# Fitting a nanobody to a response regulatory domain

A protein surface that mixes hydrocarbon with charge poses two problems at once: a binder must cover the nonpolar side chains, yet leave each nearby charge with either water or a partner. The largely helical site considered here, on a response regulatory domain-containing protein from an Acidobacteriota bacterium, is such a surface.

Target sequence: MVRSAHSLSRKLLILCVEDNEVQLRLRKLVLERDGYFVVSACNATEALRVFRKNPVCLVLTDHTLRGATGTQLAARMKRLKPEVPIVLYSGRPPESMGPVDCYIHKSESVEHFLSMIGDLVTRSAK

Starting nanobody: QVQLVESGGGLAKPGGSLRLSCVATGTDFDFLLAGWYRQAPGKDRELVAEIVDEDNTSYADSVKGRFTISRDDAKNAVYLQMSDLKSEDTAVYYCNIILIDPSLPLSEVERYWGQGTRVTVSS

Here is the predicted structure of the unmutated complex.
Amino acid sequence: MVRSAHSLSRKLLILCVEDNEVQLRLRKLVLERDGYFVVSACNATEALRVFRKNPVCLVLTDHTLRGATGTQLAARMKRLKPEVPIVLYSGRPPESMGPVDCYIHKSESVEHFLSMIGDLVTRSAK
Amino acid sequence: QVQLVESGGGLAKPGGSLRLSCVATGTDFDFLLAGWYRQAPGKDRELVAEIVDEDNTSYADSVKGRFTISRDDAKNAVYLQMSDLKSEDTAVYYCNIILIDPSLPLSEVERYWGQGTRVTVSS
């Protein structure tokens, strides 16, 4: 049996956390078109449940969530899986980064947003 | 300037087929999401089908198994193959496309509508 040199690509799983469903859908669509699997959560409790049960390679979270901030969520996630990069995606910069690995302002171009996500995924896979 | 050109509507008999086409001109950007909506007289516009890619499509329950959406990125086109047409399918059909300009923020995505193409299924 001959194996193809072009076989064996794996789609990576990103968890998106955002309580606005329209924004969450657009973010998911953009990432899916860029070749990722995407799971989503609309609050911190659901995000933690999904994060525990799935092989998430990167978390992309808004800072303002109902009942929590993105940095509070990141602290919880880092205690569970410290190797998974956590990205804060917000129109308002956080007062401090806390446990997040990267901050992306919502005014960033789609091109730069995707480039930054790709760099983080690549670094964490090593 | 982005323009959507719809074609393929017309008169069909029950059980017949039509193929709707929607071609985007005036842009080099890909469709993030493409779809077909319809509006029957006196009713609200409703989603018929939408496509992200060939593995990621969705359909209204009333058209599942009869209609197939597809896209051709090389032609900047989206299609709706309609089979087993019923009088209930009589409506104006609208193409809807979300384009993404990679140099702009995600908040700046633009949604475009076609002018509509009429489908009449005469019983």
């Amino acid at each position: 049996m001959v194996r193809s040199a072009h076989s064996l690509s794996r789609k990576l799983l990103i968890l998106c956390v955002e309580d606005n469903e329209v924004q969450l859908r657009l973010r998911k669509l953009v990432l899916e078109r860029d070749g990722y699997f995407v799971v989503s959560a609309c609050n911190a409790t659901e995000a933690l449940r999904v994060f525990r049960k799935n092989p998430v390679c990167l978390v992309l979270t808004d800072h303002t969530l109902r009942g929590a901030t993105g940095t509070q969520l990141a602290a919880r996630m880092k205690r569970l899986k410290p190797e998974v990069p956590i990205v804060l995606y917000s129109g308002r910069p956080p007062e401090s980064m806390g446990p997040v690995d990267c901050y992306i302002h919502k005014s960033e171009s789609v091109e730069h947003f995707l480039s930054m996500i790709g760099d983080l995924v690549t670094r964490s896979a090593k | 300037q982005v323009q959507l050109v719809e074609s393929g509507g017309g008169l069909a008999k029950p059980g017949g087929s039509l193929r709707l086409s929607c071609v985007a001109t005036g842009t080099d950007f890909d469709f993030l999401l493409a779809g077909w909506y319809r509006q029957a007289p006196g009713k609200d516009r409703e989603l018929v089908a939408e496509i992200v890619d060939e593995d990621n499509t969705s359909y209204a329950d009333s058209v599942k198994g009869r209609f197939t959406i597809s896209r051709d990125d090389a032609k900047n086109a989206v299609y709706l193959q309609m089979s087993d047409l019923k009088s209930e399918d009589t409506a104006v059909y609208y193409c809807n496309i979300i384009l993404i300009d990679p140099s702009l923020p995600l908040s700046e995505v633009e949604r475009y509508w076609g002018q509509g193409t009429r489908v009449t299924v005469s019983s």

All structures and outcomes below are computed, so statements about binding describe predicted interface quality, untested by experiment.

At the start, the binder's CDR1 and CDR2 loops meet target L29 and V30 and the charged R25, E32 and R33 around them. CDR3 lies against target L26, R27 and V110 and forms backbone hydrogen bonds with target V110 and E111. Each trial edits the working design, the best binder so far, and is compared with it.

## Trial 1: D30→Q/L33→I/P105→D

In CDR1, D30 forms a salt bridge with target R33 and L33 rests on target L29; in CDR3, P105 meets target S107. The variant comes out behind in the prediction and is dropped. Q30 keeps a hydrogen bond to the arginine, I33 and D105 retain their partners, and binder L106 shifts from target L26 to Y89. The lost charge pairing or the altered packing could be responsible.

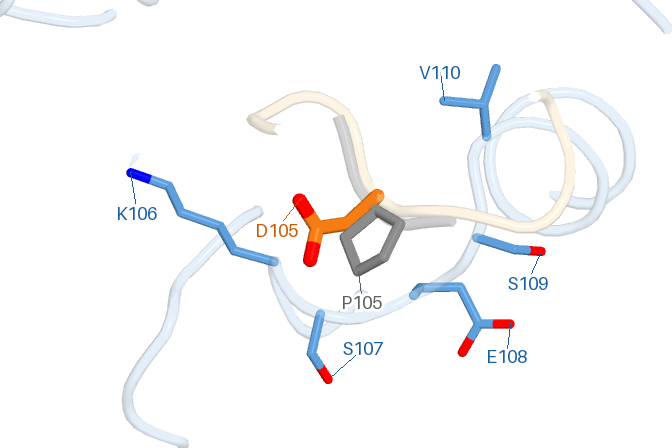
P105→D, with the old side chain gray, the new one orange and target K106 through V110 blue. Here and below, any dashes link polar atoms that lie close in one sampled model; the text goes by what most predictions agree on, which may be fewer bonds.

## Trial 2: D53→T

D53 in CDR2 only grazes target R33. With threonine here the nanobody is more likely to bind, by the model, and the edit is kept. T53 packs against the arginine, although binder D30 loses its salt bridge to it. A small neutral residue is probably easier to bury here than a carboxylate, which is costly to strip of water.

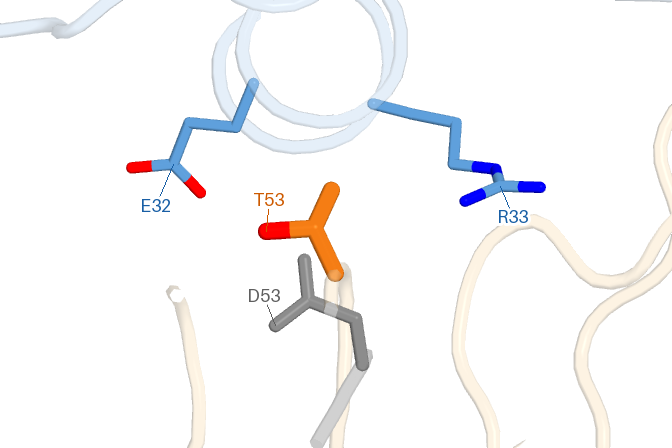
D53→T beside target E32 and R33.

## Trial 3: S107→D

Binder S107, in CDR3, has no stable contact with the target. The prediction puts aspartate about level with serine, so the working design stands. D107 merely brushes target L26, a hydrocarbon side chain with little to offer a charge.

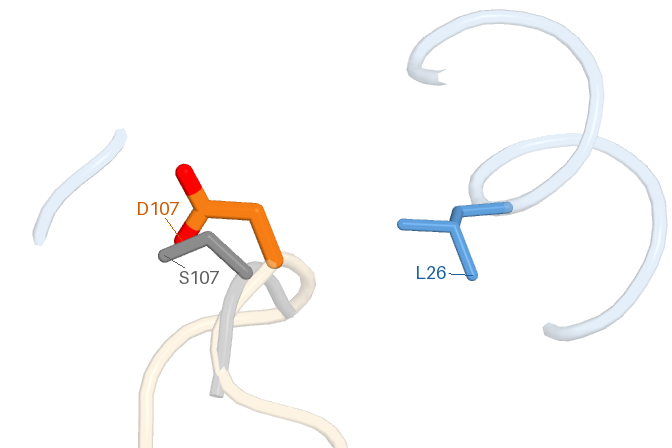
Binder S107→D near target L26.

## Trial 4: D30→Y/L32→I/N56→Q/V109→I

These edits span all three loops. Binder D30 now grazes target R33, while L32 sits against target L29, V30 and R33, N56 hydrogen-bonds to target E32, and V109 covers target L26. The combination falls behind in the prediction and is discarded.

Y30 and I32 keep the old contacts, but Q56 trades its hydrogen bond for packing, and I109 only skims target V30. Binder L106 moves from target L26 and R27 toward Y89, and the backbone hydrogen bond to target R33 passes from binder V52 to F31. Uncovering target L26 is a plausible cost, though no single edit can be blamed.

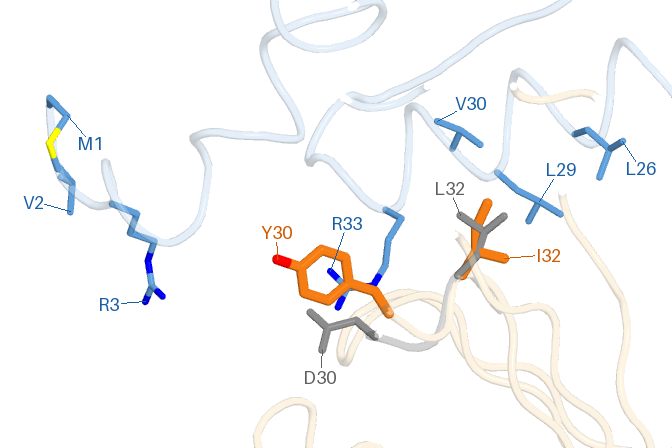
L32→I and D30→Y, with target residues including L29, V30 and R33.

## Trial 5: V52→Q/L106→N

V52 in CDR2 lies against target L29 and R33, with a backbone hydrogen bond to the latter. L106 in CDR3 nestles among target L26, R27, V30 and V110. By the model, this variant is far less likely to bind, and neither edit is kept. No reliable bound arrangement emerges, so new contacts cannot be assigned. Polar amides presumably suit these largely nonpolar surroundings poorly, at one position or both.

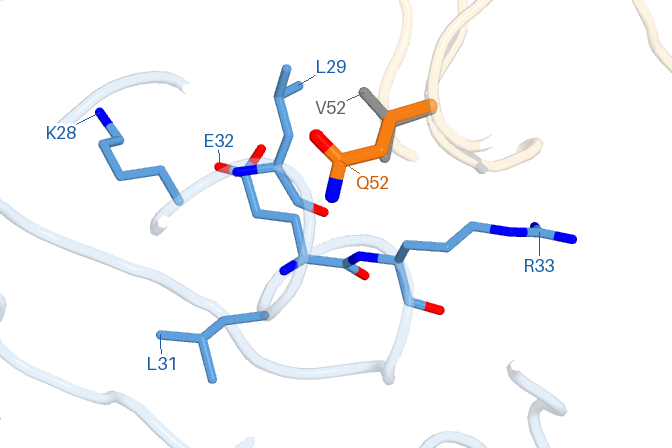
V52→Q, overlaid on the earlier design's pose, near target L29, E32 and R33.

## Trial 6: D101→N/L106→I

Within CDR3, D101 has no lasting partner, whereas L106 touches target L26, R27, V30 and V110. The pair comes out ahead in the prediction and enters the working design. I106 holds all those contacts and also reaches target F113, while N101 lightly touches target V110. The differently branched side chain may fit the hydrophobic patch better, but removing the charge at 101 could also contribute.

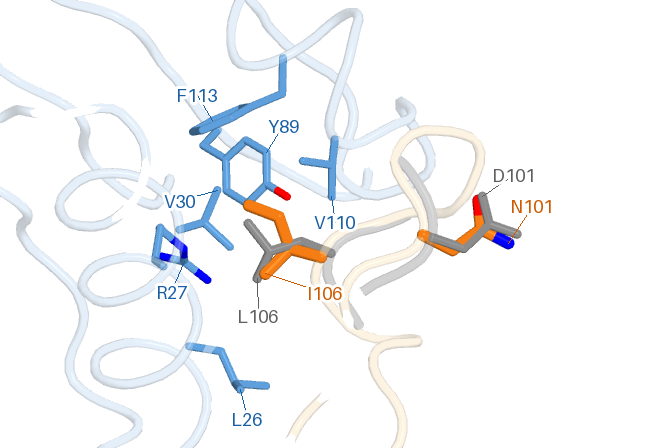
L106→I and D101→N with target L26, R27, V30, Y89, V110 and F113.

## Trial 7: V52→M

Binder V52 now packs against target E32 and R33, retaining its backbone hydrogen bond to the arginine. Methionine makes binding less likely, by the model, so valine stays. M52 reaches target L29 but loses that bond. Also lost are binder T53's packing and framework D73's salt bridge, both with target R33, and binder N56's hydrogen bond to target E32. The longer side chain seems to dislodge its neighbours.

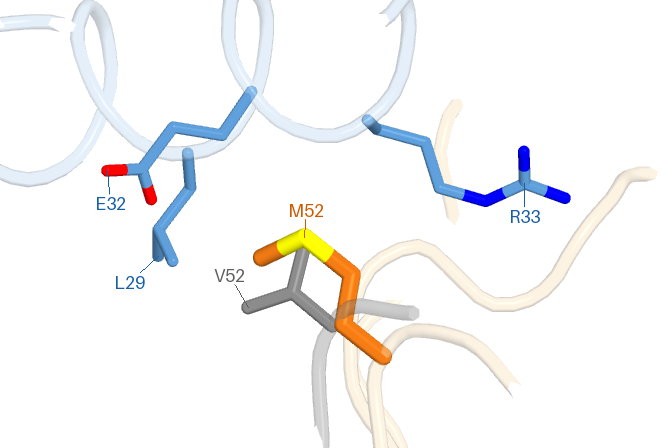
V52→M against target L29, E32 and R33.

## Trial 8: L33→F/S103→L

Binder L33 rests on target L29, and S103 in CDR3 skims target S109. The predicted result is essentially a tie, and the edits are set aside. F33 keeps the leucine contact, L103 leans on target E111, and binder F31 gains a backbone hydrogen bond to target R33. These gains may be offset by losing the salt bridge from binder E50 to target R25 and the hydrogen bond from N56 to target E32.

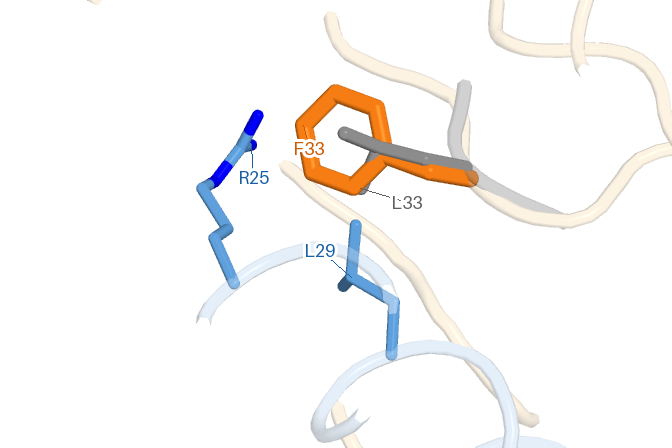
L33→F beside target R25 and L29.

## Trial 9: L33→I/D55→F

Binder L33 contacts target L29, while D55 in CDR2 has no regular partner. The prediction places this variant behind, and it is not retained. I33 still meets the leucine, F55 finds nothing to hold, and binder V52 shifts from target E32 to L29. These small changes do not explain the loss.

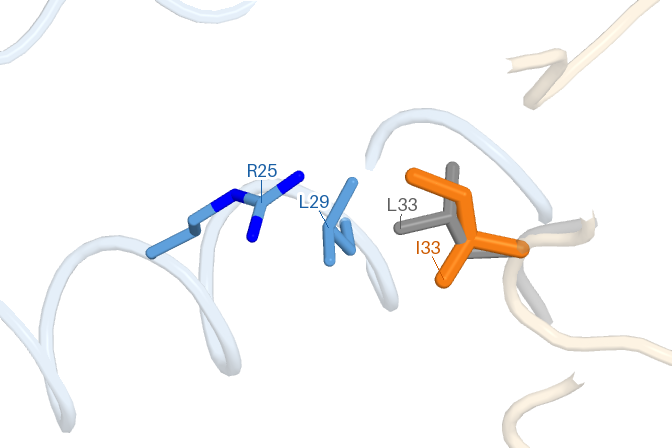
L33→I beside target R25 and L29.

## Trial 10: L32→H/D55→K/L104→Q

Binder L32 spans target L29, V30 and R33, D55 stands free, and L104 in CDR3 pairs its backbone with that of target V110. The variant comes out far behind in the prediction and is rejected. Q104 preserves the backbone bond and K55 remains free, but H32 keeps only a glancing contact with target R33. Framework D73 loses its salt bridge to that arginine, while binder I100 gains contact with target V30. Losing the nonpolar packing at position 32 is the likeliest cause, though it is not tested alone.

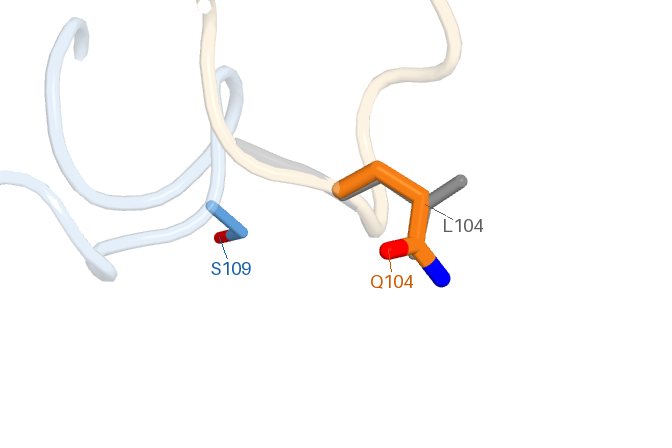
L104→Q near target S109.

## Trial 11: N56→D

Binder N56 hydrogen-bonds to target E32. Aspartate leaves the design less likely to bind, by the model, and asparagine remains. The edit preserves size but replaces a hydrogen-bond donor with a negative charge beside the glutamate, which suggests repulsion. Binder L33 also loses target L29, V52 shifts from target E32 to L29, and F31 gains a backbone bond to target R33.

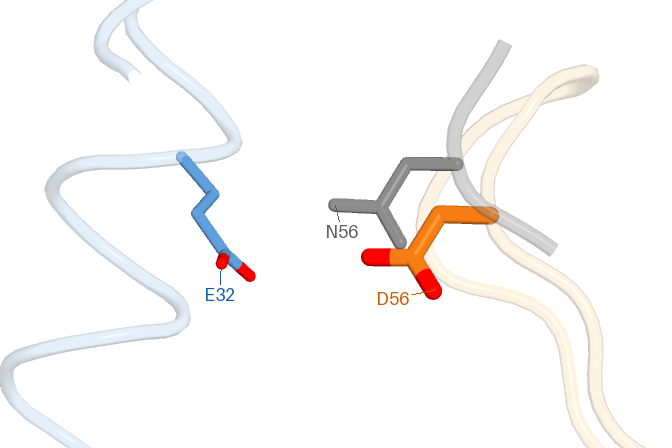
N56→D next to target E32.

## Trial 12: F29→S/L33→Y/S103→K/V109→A

F29 in CDR1 has no stable target contact. Binder L33 rests on target L29, S103 skims target S109, and V109 covers target L26. Together the edits come out ahead in the prediction, and all are carried forward.

K103 forms a salt bridge with target E111, Y33 and A109 keep their leucine partners, and S29 stays free. Binder I98 now packs against target L26, while target R33 gains a backbone bond from binder F31 and packing from framework R71. As in trial 8, binder E50 and N56 lose their polar links. The new salt bridge and added cover on target L26 may explain the different result, but the credit cannot be divided.

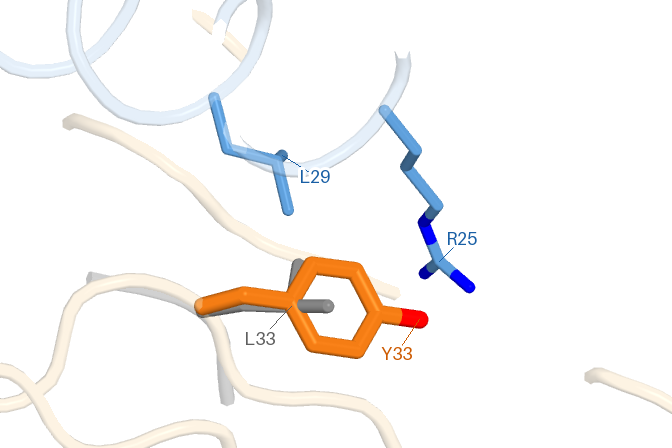
L33→Y beside target R25 and L29.

## Trial 13: Y33→F/T53→H/E54→Q/I100→S

Binder Y33, T53 and I100 pack against target L29, R33 and V110 respectively, and E54 in CDR2 grazes target R3. The model rates the variant less likely to bind, leaving the working design unchanged. F33 holds its contact, but H53 only brushes target E32, Q54 has no partner, and S100 scarcely reaches target V110. Binder A109 also loses target L26. Thinner packing in both CDR2 and CDR3 probably accounts for the decline.

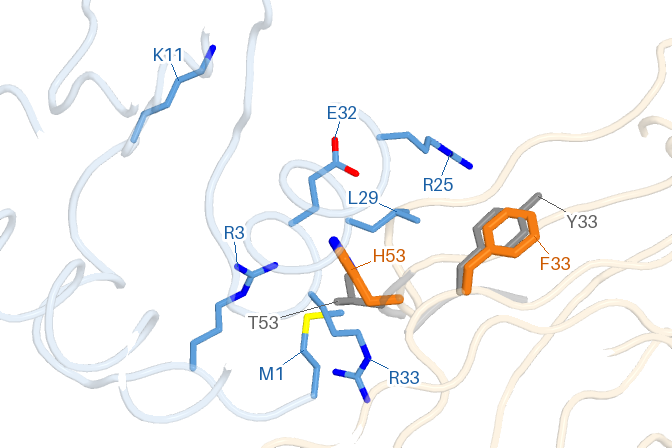
T53→H and Y33→F, with target residues including R25, L29, E32 and R33.

## Trial 14: S58→N/S107→D

Neither S58 in CDR2 nor S107 in CDR3 touches the target consistently. The prediction hardly moves, and both serines stay. N58 remains unengaged and D107 only grazes target Q23 and L26, apparently too little to matter.

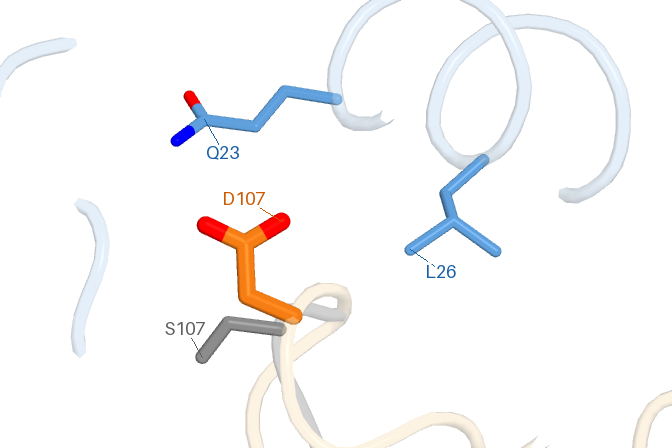
Binder S107→D near target Q23 and L26.

## Trial 15: L32→M/T53→E/T57→Y/P102→K

Binder L32 contacts target L29, V30 and R33, and T53 shares that arginine. T57 in CDR2 is unengaged, while P102 in CDR3 makes backbone bonds with target V110 and E111. This set lands far behind in the prediction and is discarded.

K102 keeps the backbone bonds and Y57 stays free. M32 and E53 both lose target R33, with E53 instead forming a salt bridge to target K11, and the arginine's backbone partner switches from binder F31 to V52. Lost packing around the arginine may outweigh the new charge pair, and removing proline could also loosen CDR3.

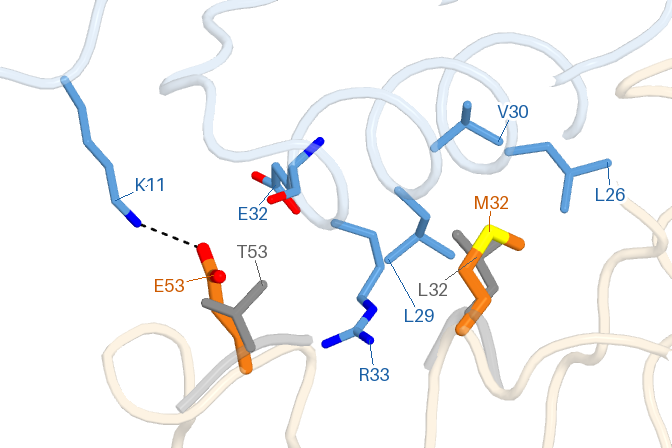
L32→M and T53→E with target K11, L26, L29, V30, E32 and R33.

## Trial 16: S107→D

Binder S107 still lacks a stable partner. With aspartate as the sole edit, the design is about as likely to bind as before, by the model, and serine is retained. D107 again makes only glancing contact with target Q23 and L26, which presumably adds little.

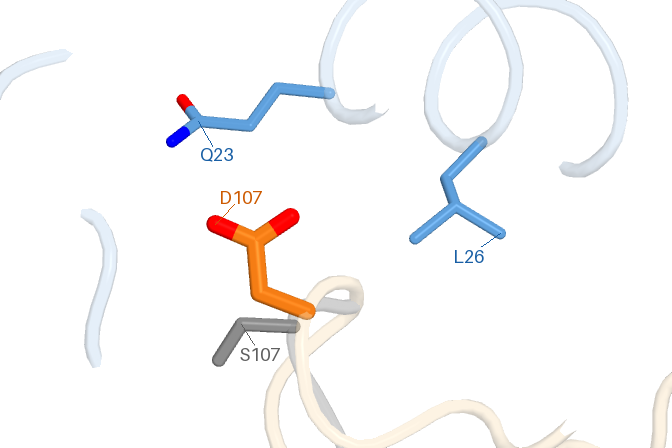
Binder S107→D alongside target Q23 and L26.

## Trial 17: F31→I/S107→D/R111→E

F31 in CDR1 makes a backbone hydrogen bond to target R33. In CDR3, S107 is free and R111 lies close to the likewise positive target R25. The variant comes out ahead in the prediction and becomes the working design.

I31 loses the bond and only grazes target R33, D107 settles against target Q23, and the binder's new E111 lightly touches target R25 without forming a salt bridge. Since S107→D alone makes no clear difference, relief of repulsion between the arginines is a reasonable explanation, although I31 or a joint effect may contribute.

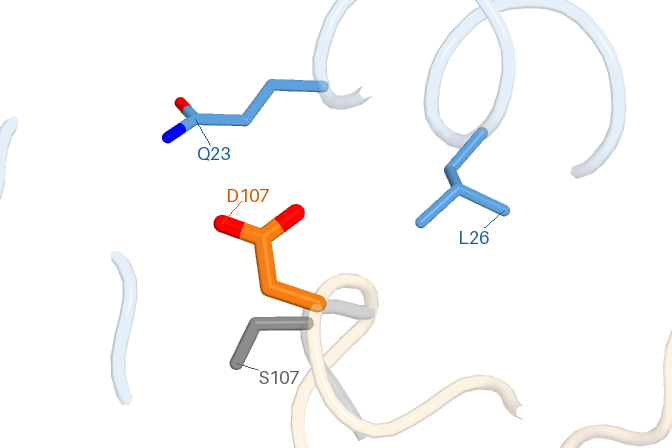
Binder S107→D with target Q23 and L26.

## What the predictions favor

The best design overall is that of trial 17, which comes out far ahead of the start in the prediction and has a confidently modelled interface. It carries F29→S/F31→I/L33→Y/D53→T/D101→N/S103→K/L106→I/S107→D/V109→A/R111→E.

Final nanobody: QVQLVESGGGLAKPGGSLRLSCVATGTDSDILYAGWYRQAPGKDRELVAEIVTEDNTSYADSVKGRFTISRDDAKNAVYLQMSDLKSEDTAVYYCNIILINPKLPIDEAEEYWGQGTRVTVSS

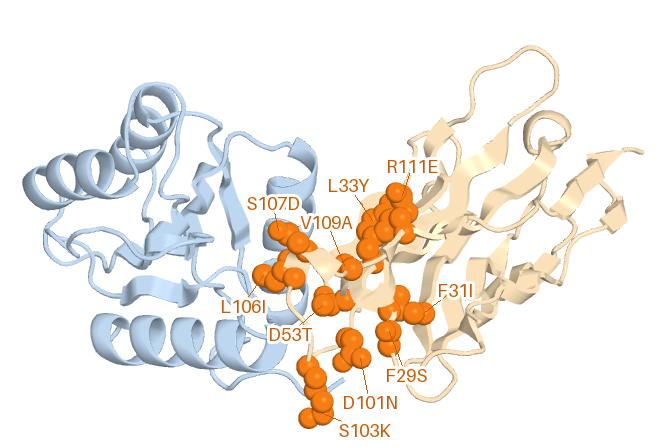
The final complex, with the target pale blue, the binder pale orange and side chains that differ from the start as orange spheres.

The predictions favor a nonpolar core built from two sides. In CDR3, I106 fills the patch formed by target L26, R27, V30, V110 and F113, supported by I98 and A109 on target L26 and I100 on target V110. The backbone at binder 102 and 104 fastens the loop to target V110 and E111. From CDR1 and CDR2, leucine at 32 spans target L29, V30 and R33, tyrosine at 33 covers target L29, and compact, uncharged V52 and T53 pack against target R33.

Around this core, the favored designs place lysine at binder 103 opposite target E111 and remove the positive charge at binder 111 near target R25, though both changes arrive with other edits. Salt bridges alone are a poor guide, since some disappear as the design improves and one appears in a much poorer variant.

The predictions argue against a long side chain at binder 52 and a negative charge at 56. With less certainty, because the edits come in groups, they also disfavor polar residues at binder 32, 100 and 106, larger residues at 53, and changes that strip packing from target L26 or R33.